Client: My target is a bacterial Sel1 repeat family protein: MSALGVFRKTLAAASPPEGADLALQAIWWAGRGDWTQAHECAQANEGDPDCDWAHAWLHRKEGDLGNARYWYRCAGRPTPTSSLEQEWMEIATTLLARPLTTLRAES

The starting nanobody is: EVQLVESGGGVVQPGRSLRLSCAASGFTSPYYESHWVRQAPGKGLEWIGYIYVLDITDYNPSLKSLVTISRDDSTNTLYLQMNSLRAEDTAIYYCAKAVIRVLNGRLTSNLDYWGKGTLVTVSS

Backbone model:
């Protein structure tokens, strides 16, 4: 099963998978439809490109496109042409495959 | 103490059906993947499938048409229904539970808890 498929399955649980960082938690809550919890996770680490990307998505979801453009710039990401659902899947897939410094050393 | 105990194994004729049970005790959380895995004589472990919360299931594609996993939360019991049994389905059948977590930036699902297995022999 793909990492995205496993991640989506976890949306049925009461809370994000143990060990998920703030960016993954933000996207997890977004997938649950809990905008407020997702936004709290994203804003808890402003300046982190992964959290800022989730943050941008959340403002696009709510229709605040000016704020969304600001956070896409912070994340170093282009304004998307894809649907909200397609972008959510792209964020989740990207976050689940990140070459973190510790992960790069171990993989 | 966490325990998994399989039952329902035995000798069955080809073409027949059989339902295996796995009684779970001592688990403090319902958020486990509950798996069935089998091992035929002289072979490695073969994953059959799992059930997760909200009855989310997935199956080994080669077995999907022959098996159904279900559970009864009121009795903490996991079931494996097997249909159209063949001699090649002779194996020890295990239930196992896994927690999904993120380790080193990756989603992992480790089968941390295992039963002792129940033997199914398909013989004419």
């Amino acid at each position: 099963m793909s990492a995205l498929g496993v991640f989506r399955k976890t949306l049925a649980a009461a809370s994000p998978p143990e060990g998920a960082d703030l960016a993954l938690q933000a996207i997890w809550w977004a997938g649950r439809g809990d905008w407020t919890q997702a936004h709290e996770c994203a804003q808890a680490n402003e300046g982190d490109p992964d959290c800022d990307w989730a943050h941008a998505w959340l403002h696009r979801k709510e229709g605040d496109l000016g704020n969304a453009r600001y956070w896409y710039r912070c994340a170093g990401r282009p304004t998307p042409t894809s649907s909200l659902e397609q972008e959510w899947m792209e964020i989740a897939t990207t976050l689940l495959a990140r070459p973190l410094t510790t992960l790069r050393a171990e993989s | 103490e966490v325990q998994l105990v399989e039952s329902g194994g035995g000798v069955v004729q080809p073409g027949r059906s059989l339902r295996l049970s796995c009684a779970a005790s001592g688990f403090t959380s319902p958020y486990y993947e509950s798996h069935w895995v089998r091992q035929a004589p002289g072979k490695g472990l073969e994953w059959i499938g799992y059930i997760y919360v909200l009855d989310i299931t997935d199956y080994n594609p080669s077995l999907k048409s022959l098996v159904t996993i279900s559970r009864d939360d009121s009795t903490n019991t996991l079931y494996l229904q097997m249909n159209s049994l063949r001699a090649e389905d002779t194996a020890i059948y295990y239930c196992a539970k896994a927690v999904i977590r993120v380790l080193n930036g990756r989603l992992t699902s480790n089968l941390d808890y295992w039963g002792k297995g129940t033997l199914v022999t398909v013989s004419s």

How does it sit on the target?

Consultant: The structures and every effect on binding here come from computation, not experiment. Numbering is sequential along each chain, and residues are the binder's unless I call them the target's.

Glu33 in CDR1 and Tyr50, Tyr52 and Ile56 in CDR2 gather around target Lys9, on a helix. Tyr31 meets the loop after that helix. CDR3 spans helix and loop, from target Val6 to Ala20, and also reaches target Leu96 and Arg98.

Client: Does leucine 54 to isoleucine enhance binding?

Consultant: Leu54, in CDR2, rests against target Ala12. The mutation greatly reduces predicted binding, and no reliable pose emerges. Branching closer to the backbone may fit poorly here.

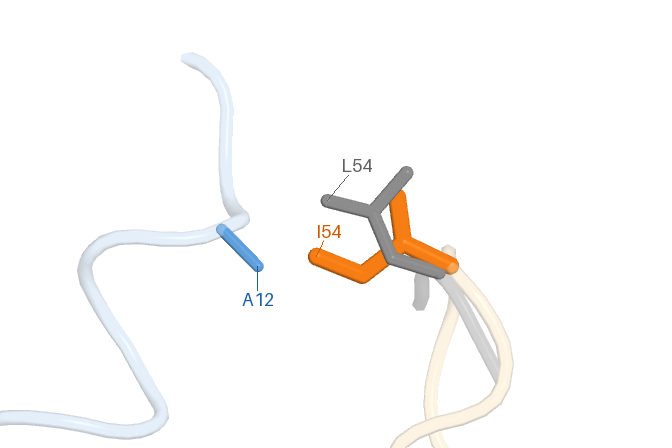
Leucine 54 to isoleucine beside target Ala12, with the old side chain gray, the new one orange and target residues blue. Each close-up shows one of several predicted models, with close polar atoms joined by dashes; some don't hold up in repeat predictions, and the text doesn't count them.

Client: Does binding rise after aspartate 58 to isoleucine?

Consultant: Asp58, in CDR2, only grazes target Met1. Predicted binding falls steeply, with no dependable placement of the binder. So faint a contact does not explain the loss.

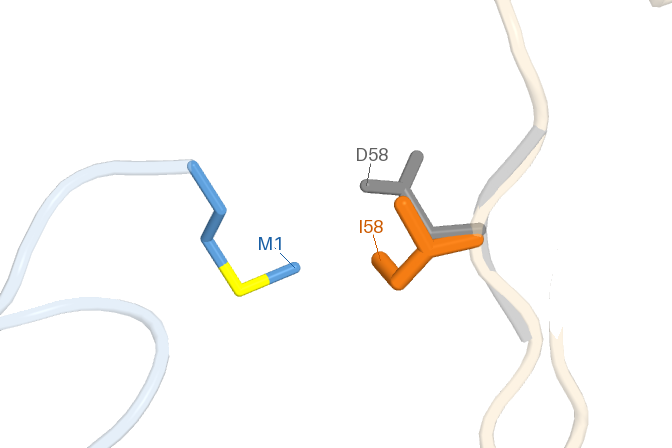
Aspartate 58 to isoleucine near target Met1.

Client: How does the binder compare after isoleucine 100 to serine?

Consultant: Ile100, in CDR3, lies against Val6 and Thr10 of the target helix. The mutant is predicted to bind far worse, and its pose is uncertain. Small, polar serine probably leaves that surface uncovered.

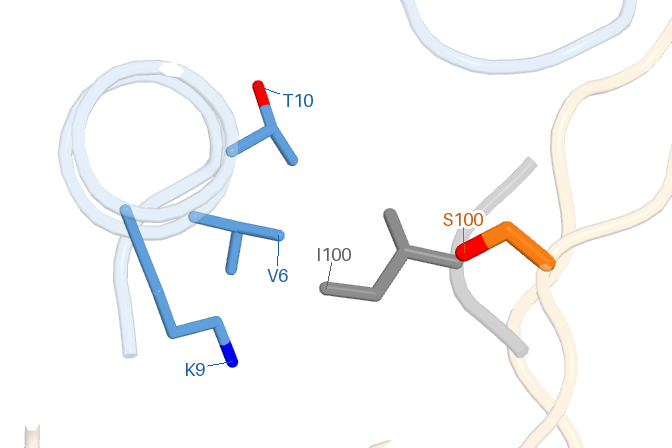
Isoleucine 100 to serine with target Val6, Lys9 and Thr10.

Client: How would tyrosine 50 to glutamine change engagement?

Consultant: Tyr50 lies along target Lys9 and hydrogen-bonds to it. Modelled engagement weakens sharply, leaving no convincing complex. Glutamine can hydrogen-bond, but may lack the ring's reach and broad face.

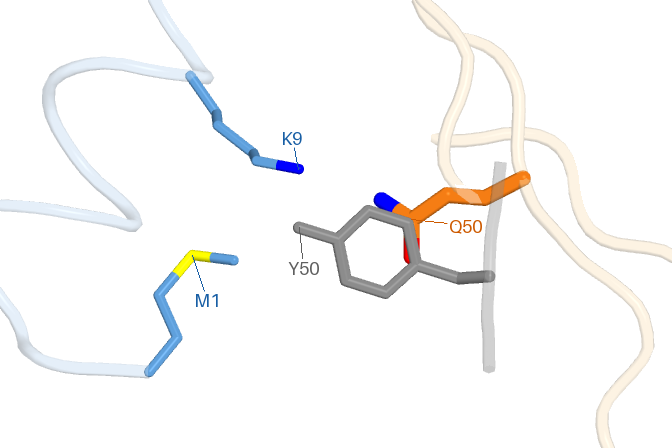
Tyrosine 50 to glutamine with target Met1 and Lys9.

Client: Suppose we change glutamate 33 to isoleucine. Is it a poorer binder?

Consultant: Glu33 forms a salt bridge with target Lys9. Yes, a much poorer one is predicted, with no settled pose. The lysine presumably needs a countercharge when so enclosed.

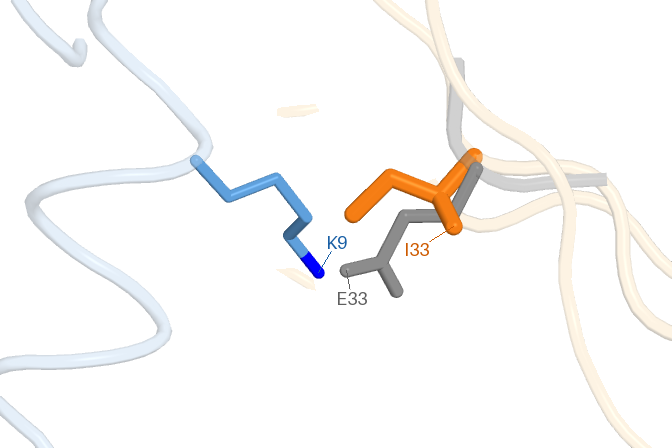
Glutamate 33 to isoleucine beside target Lys9.

Client: Does arginine 101 to serine enhance binding?

Consultant: Arg101, in CDR3, leans on target Glu18 and pairs with its charge. No, computed binding is greatly reduced, and the pose is unresolved. Serine is probably too short to reach, and it carries no charge.

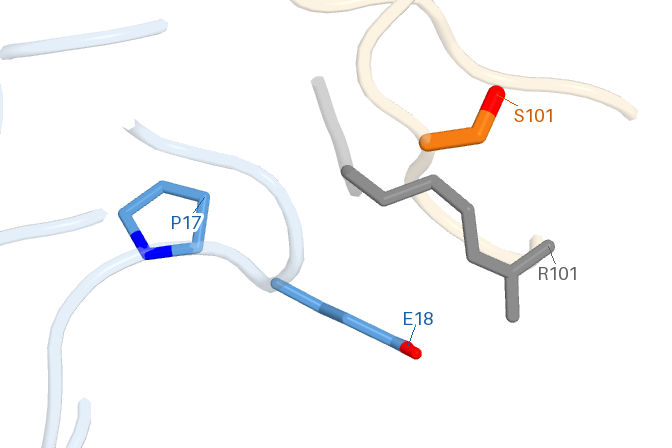
Arginine 101 to serine with target Pro17 and Glu18.

Client: Tell me whether binding rises after isoleucine 100 to phenylalanine.

Consultant: This again replaces the contact with target Val6 and Thr10. Predicted binding falls heavily, without a trustworthy pose. Taken with serine, that suggests size and shape matter as well as hydrophobicity.

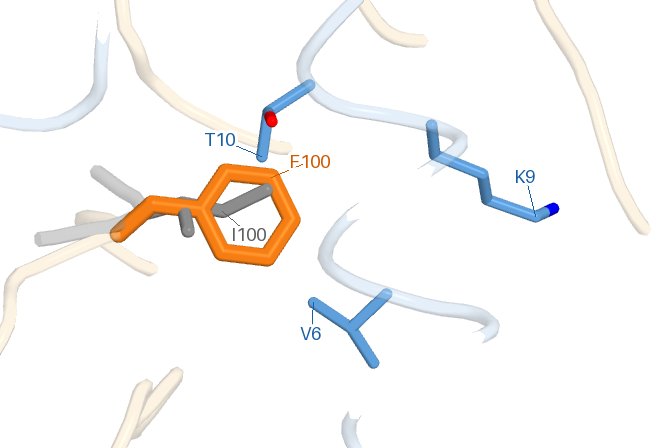
Isoleucine 100 to phenylalanine with target Val6, Lys9 and Thr10.

Client: Following tyrosine 31 to phenylalanine, how does it compare?

Consultant: Tyr31, in CDR1, covers target Ala13 and Ala14. The mutant is expected to bind far worse and cannot be placed reliably. Only the hydroxyl is removed, so a polar group may matter beside this loop.

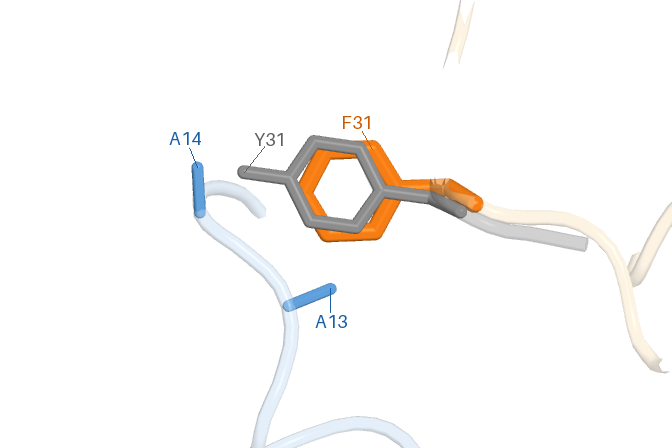
Tyrosine 31 to phenylalanine with target Ala13 and Ala14.

Client: What would valine 102 to alanine do to engagement?

Consultant: Val102, in CDR3, touches target Gly19 and Ala20, and its backbone hydrogen-bonds to that of target Glu18. Predicted engagement is much weaker, with no clear pose. Alanine could make the same backbone bond, so valine's bulk probably helps hold it in position.

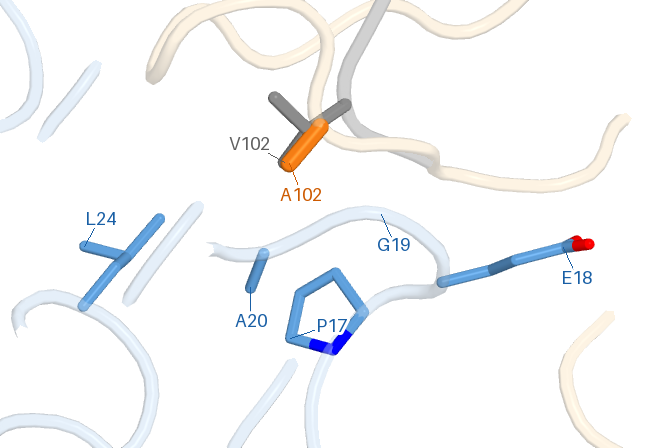
Valine 102 to alanine with target Pro17 through Ala20 and Leu24.

Client: Would tyrosine 50 to leucine make a poorer binder?

Consultant: That replaces the ring and hydroxyl meeting target Lys9. Yes, the prediction is far poorer, and no firm pose results. Hydrophobic bulk alone seems insufficient.

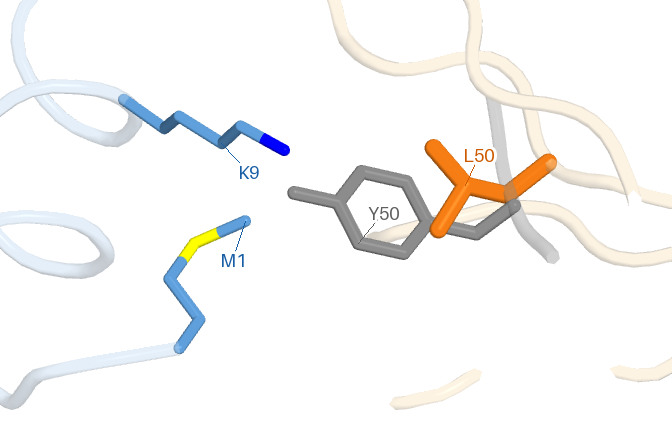
Tyrosine 50 to leucine with target Met1 and Lys9.

Client: Does tyrosine 50 to arginine enhance binding?

Consultant: The same contacts with target Lys9 are involved. No, modelled binding drops greatly, again without a credible pose. Charge repulsion may contribute, but all three replacements lack the phenol group, the likelier common cause. The starting design remains the best so far.

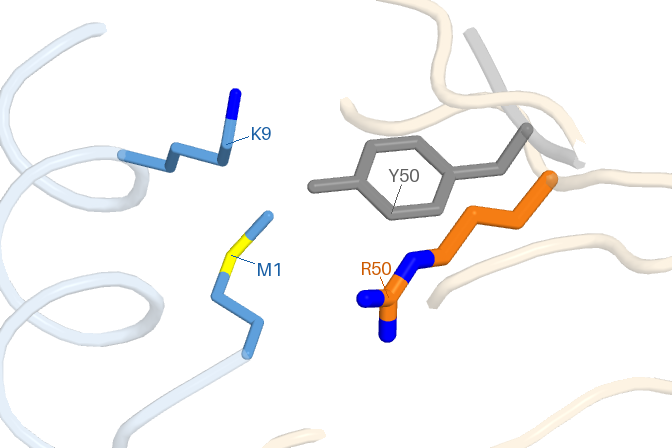
Tyrosine 50 to arginine with target Met1 and Lys9.

Client: Does binding rise after tyrosine 31 to histidine?

Consultant: The tyrosine sits over target Ala13 and Ala14. Yes, predicted binding rises greatly, making this the best design so far. His31 hydrogen-bonds to the backbone of target Ser15 and Pro16 and nestles against target Pro16 and Pro17. Tyr52 also gains contact with target Thr10, and Val53 with target Ala13. A compact polar ring probably suits the loop's exposed backbone, to which phenylalanine offers no hydrogen bond.

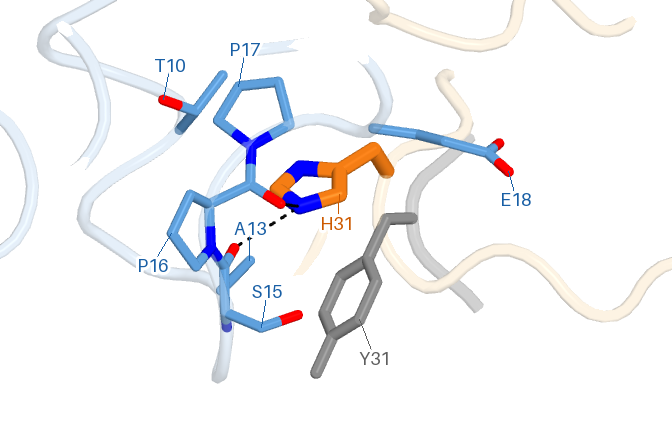
Tyrosine 31 to histidine with target Thr10, Ala13 and Ser15 through Glu18.

Client: With His31 kept, how does leucine 107 to tryptophan compare?

Consultant: Leu107, in CDR3, sits among target Val6, Phe7, Pro17 and Leu96. The mutant is predicted to bind far worse than the best design so far, and its placement is uncertain. Tryptophan is probably too large for this hydrophobic pocket.

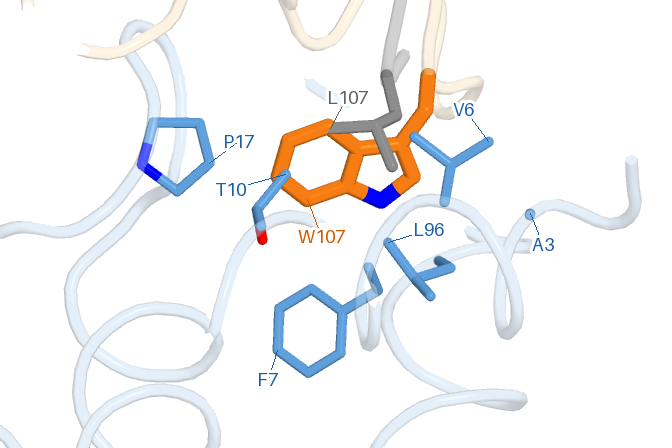
Leucine 107 to tryptophan with target Val6, Phe7, Pro17 and Leu96.

Client: How would valine 99 to tyrosine change engagement?

Consultant: Val99, in CDR3, has no consistent contact with the target. The mutation strengthens modelled engagement and is carried forward with His31. Tyr99 lies against target Glu18 and hydrogen-bonds to it, while Pro30 picks up target Ala13 and His31 target Thr10. The longer side chain apparently spans a gap that valine cannot.

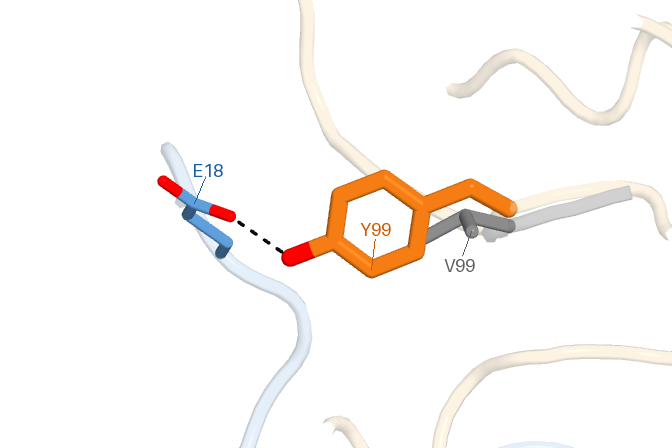
Valine 99 to tyrosine beside target Glu18.

Client: Suppose we change isoleucine 56 to threonine. Is the binder poorer?

Consultant: Ile56 flanks target Lys9. Yes, it is predicted to be poorer, so isoleucine stays. Thr56 makes no lasting contact, Pro30 loses target Ala13, and Leu54 loses target Ala12. Isoleucine probably covers the lysine's hydrocarbon stem better and steadies neighbouring contacts.

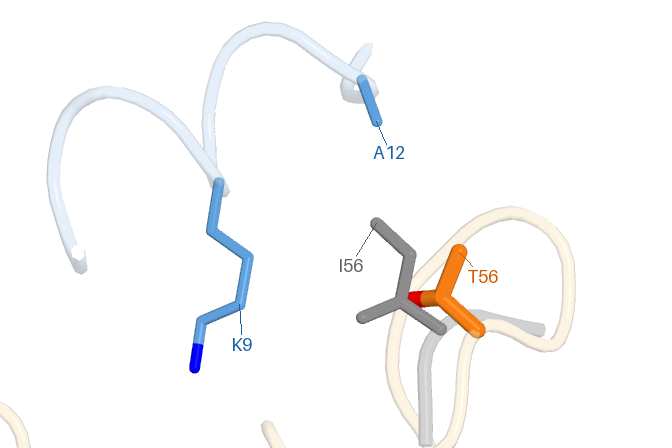
Isoleucine 56 to threonine with target Lys9 and Ala12.

Client: Does proline 30 to aspartate enhance binding?

Consultant: Pro30, in CDR1, touches target Ala13. Yes, predicted binding is enhanced, and Asp30 joins His31 and Tyr99. It keeps that contact and hydrogen-bonds to the backbone of target Ala14. His31 also gains packing against target Ala13, and Tyr50 against target Lys9. The likely benefit is another polar attachment to the loop.

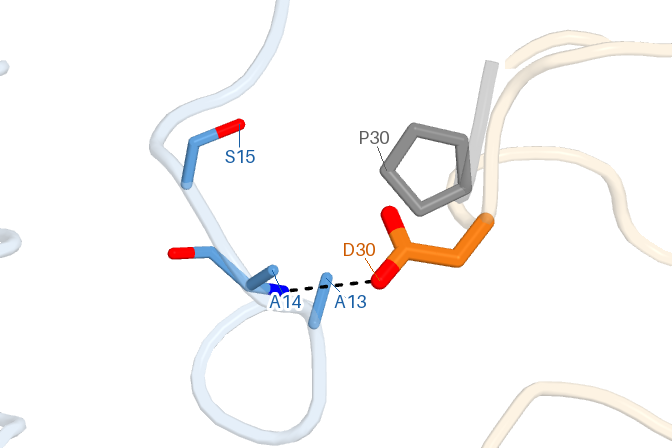
Proline 30 to aspartate with target Ala13, Ala14 and Ser15.

Client: Does binding rise after leucine 107 to glutamine?

Consultant: Leucine still contacts target Val6, Phe7, Pro17 and Leu96. No, computed binding falls sharply. Gln107 keeps only target Val6, and the binder shifts. Val102 gains target Pro17 and Leu103 gains target Leu100, but packing is lost between His31 and target Ala13, Tyr50 and target Lys9, and Ile100 and target Val6. Together with tryptophan, this suggests the pocket needs a nonpolar side chain of moderate size.

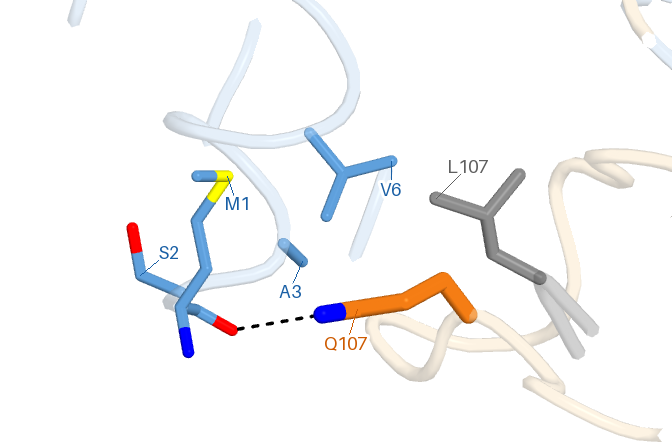
Leucine 107 to glutamine with target Met1, Ser2, Ala3 and Val6.

Client: Following aspartate 30 to valine, how does it compare with the best design so far?

Consultant: Asp30 touches target Ala13 and bonds to the backbone of target Ala14. The mutant is predicted to bind far worse. Val30 merely brushes target Ala13, and His31 loses target Thr10 and Ala13. Valine's side chain, like proline's, cannot hydrogen-bond, and its branching may also unsettle His31.

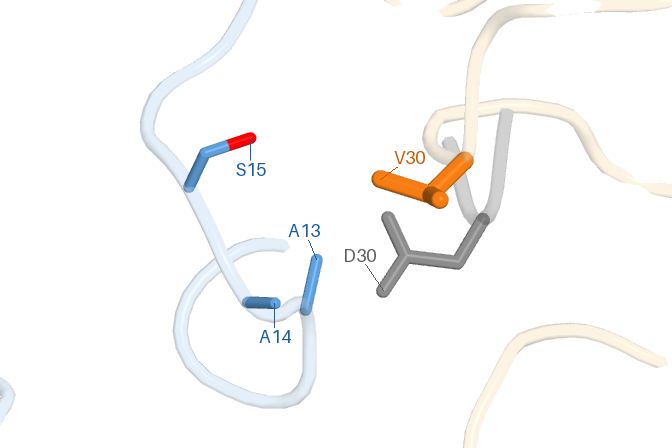
Aspartate 30 to valine with target Ala13, Ala14 and Ser15.

Client: Which design ranks best overall?

Consultant: The one combining proline 30 to aspartate, tyrosine 31 to histidine and valine 99 to tyrosine. It is predicted to bind far better than the start, with a confidently modelled interface.

Its sequence is: EVQLVESGGGVVQPGRSLRLSCAASGFTSDHYESHWVRQAPGKGLEWIGYIYVLDITDYNPSLKSLVTISRDDSTNTLYLQMNSLRAEDTAIYYCAKAYIRVLNGRLTSNLDYWGKGTLVTVSS

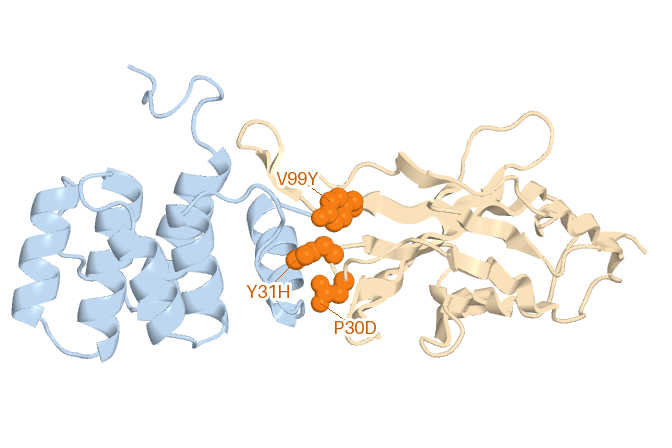
The final complex, with the target pale blue, the binder pale orange, and the binder's Asp30, His31 and Tyr99 as orange spheres.

Client: What does this target want from a binder?

Consultant: The predictions favor surrounding target Lys9 with a negative charge at binder position 33, tyrosine at 50 and hydrophobic isoleucine at 56. Along the target loop, they favor compact hydrogen-bonding side chains, Asp30 and His31, with Tyr99, Arg101 and the backbone of Val102 meeting target Glu18. The hydrophobic surface around target Val6 suits medium aliphatic residues, Ile100 and Leu107.

They disfavor large aromatics or polar replacements at 100 and 107, nonpolar side chains at 30 and 31, and shortening 56, 101 or 102. They also favor keeping Leu54 and Asp58, though each has only one alternative for comparison and the reasons are less clear.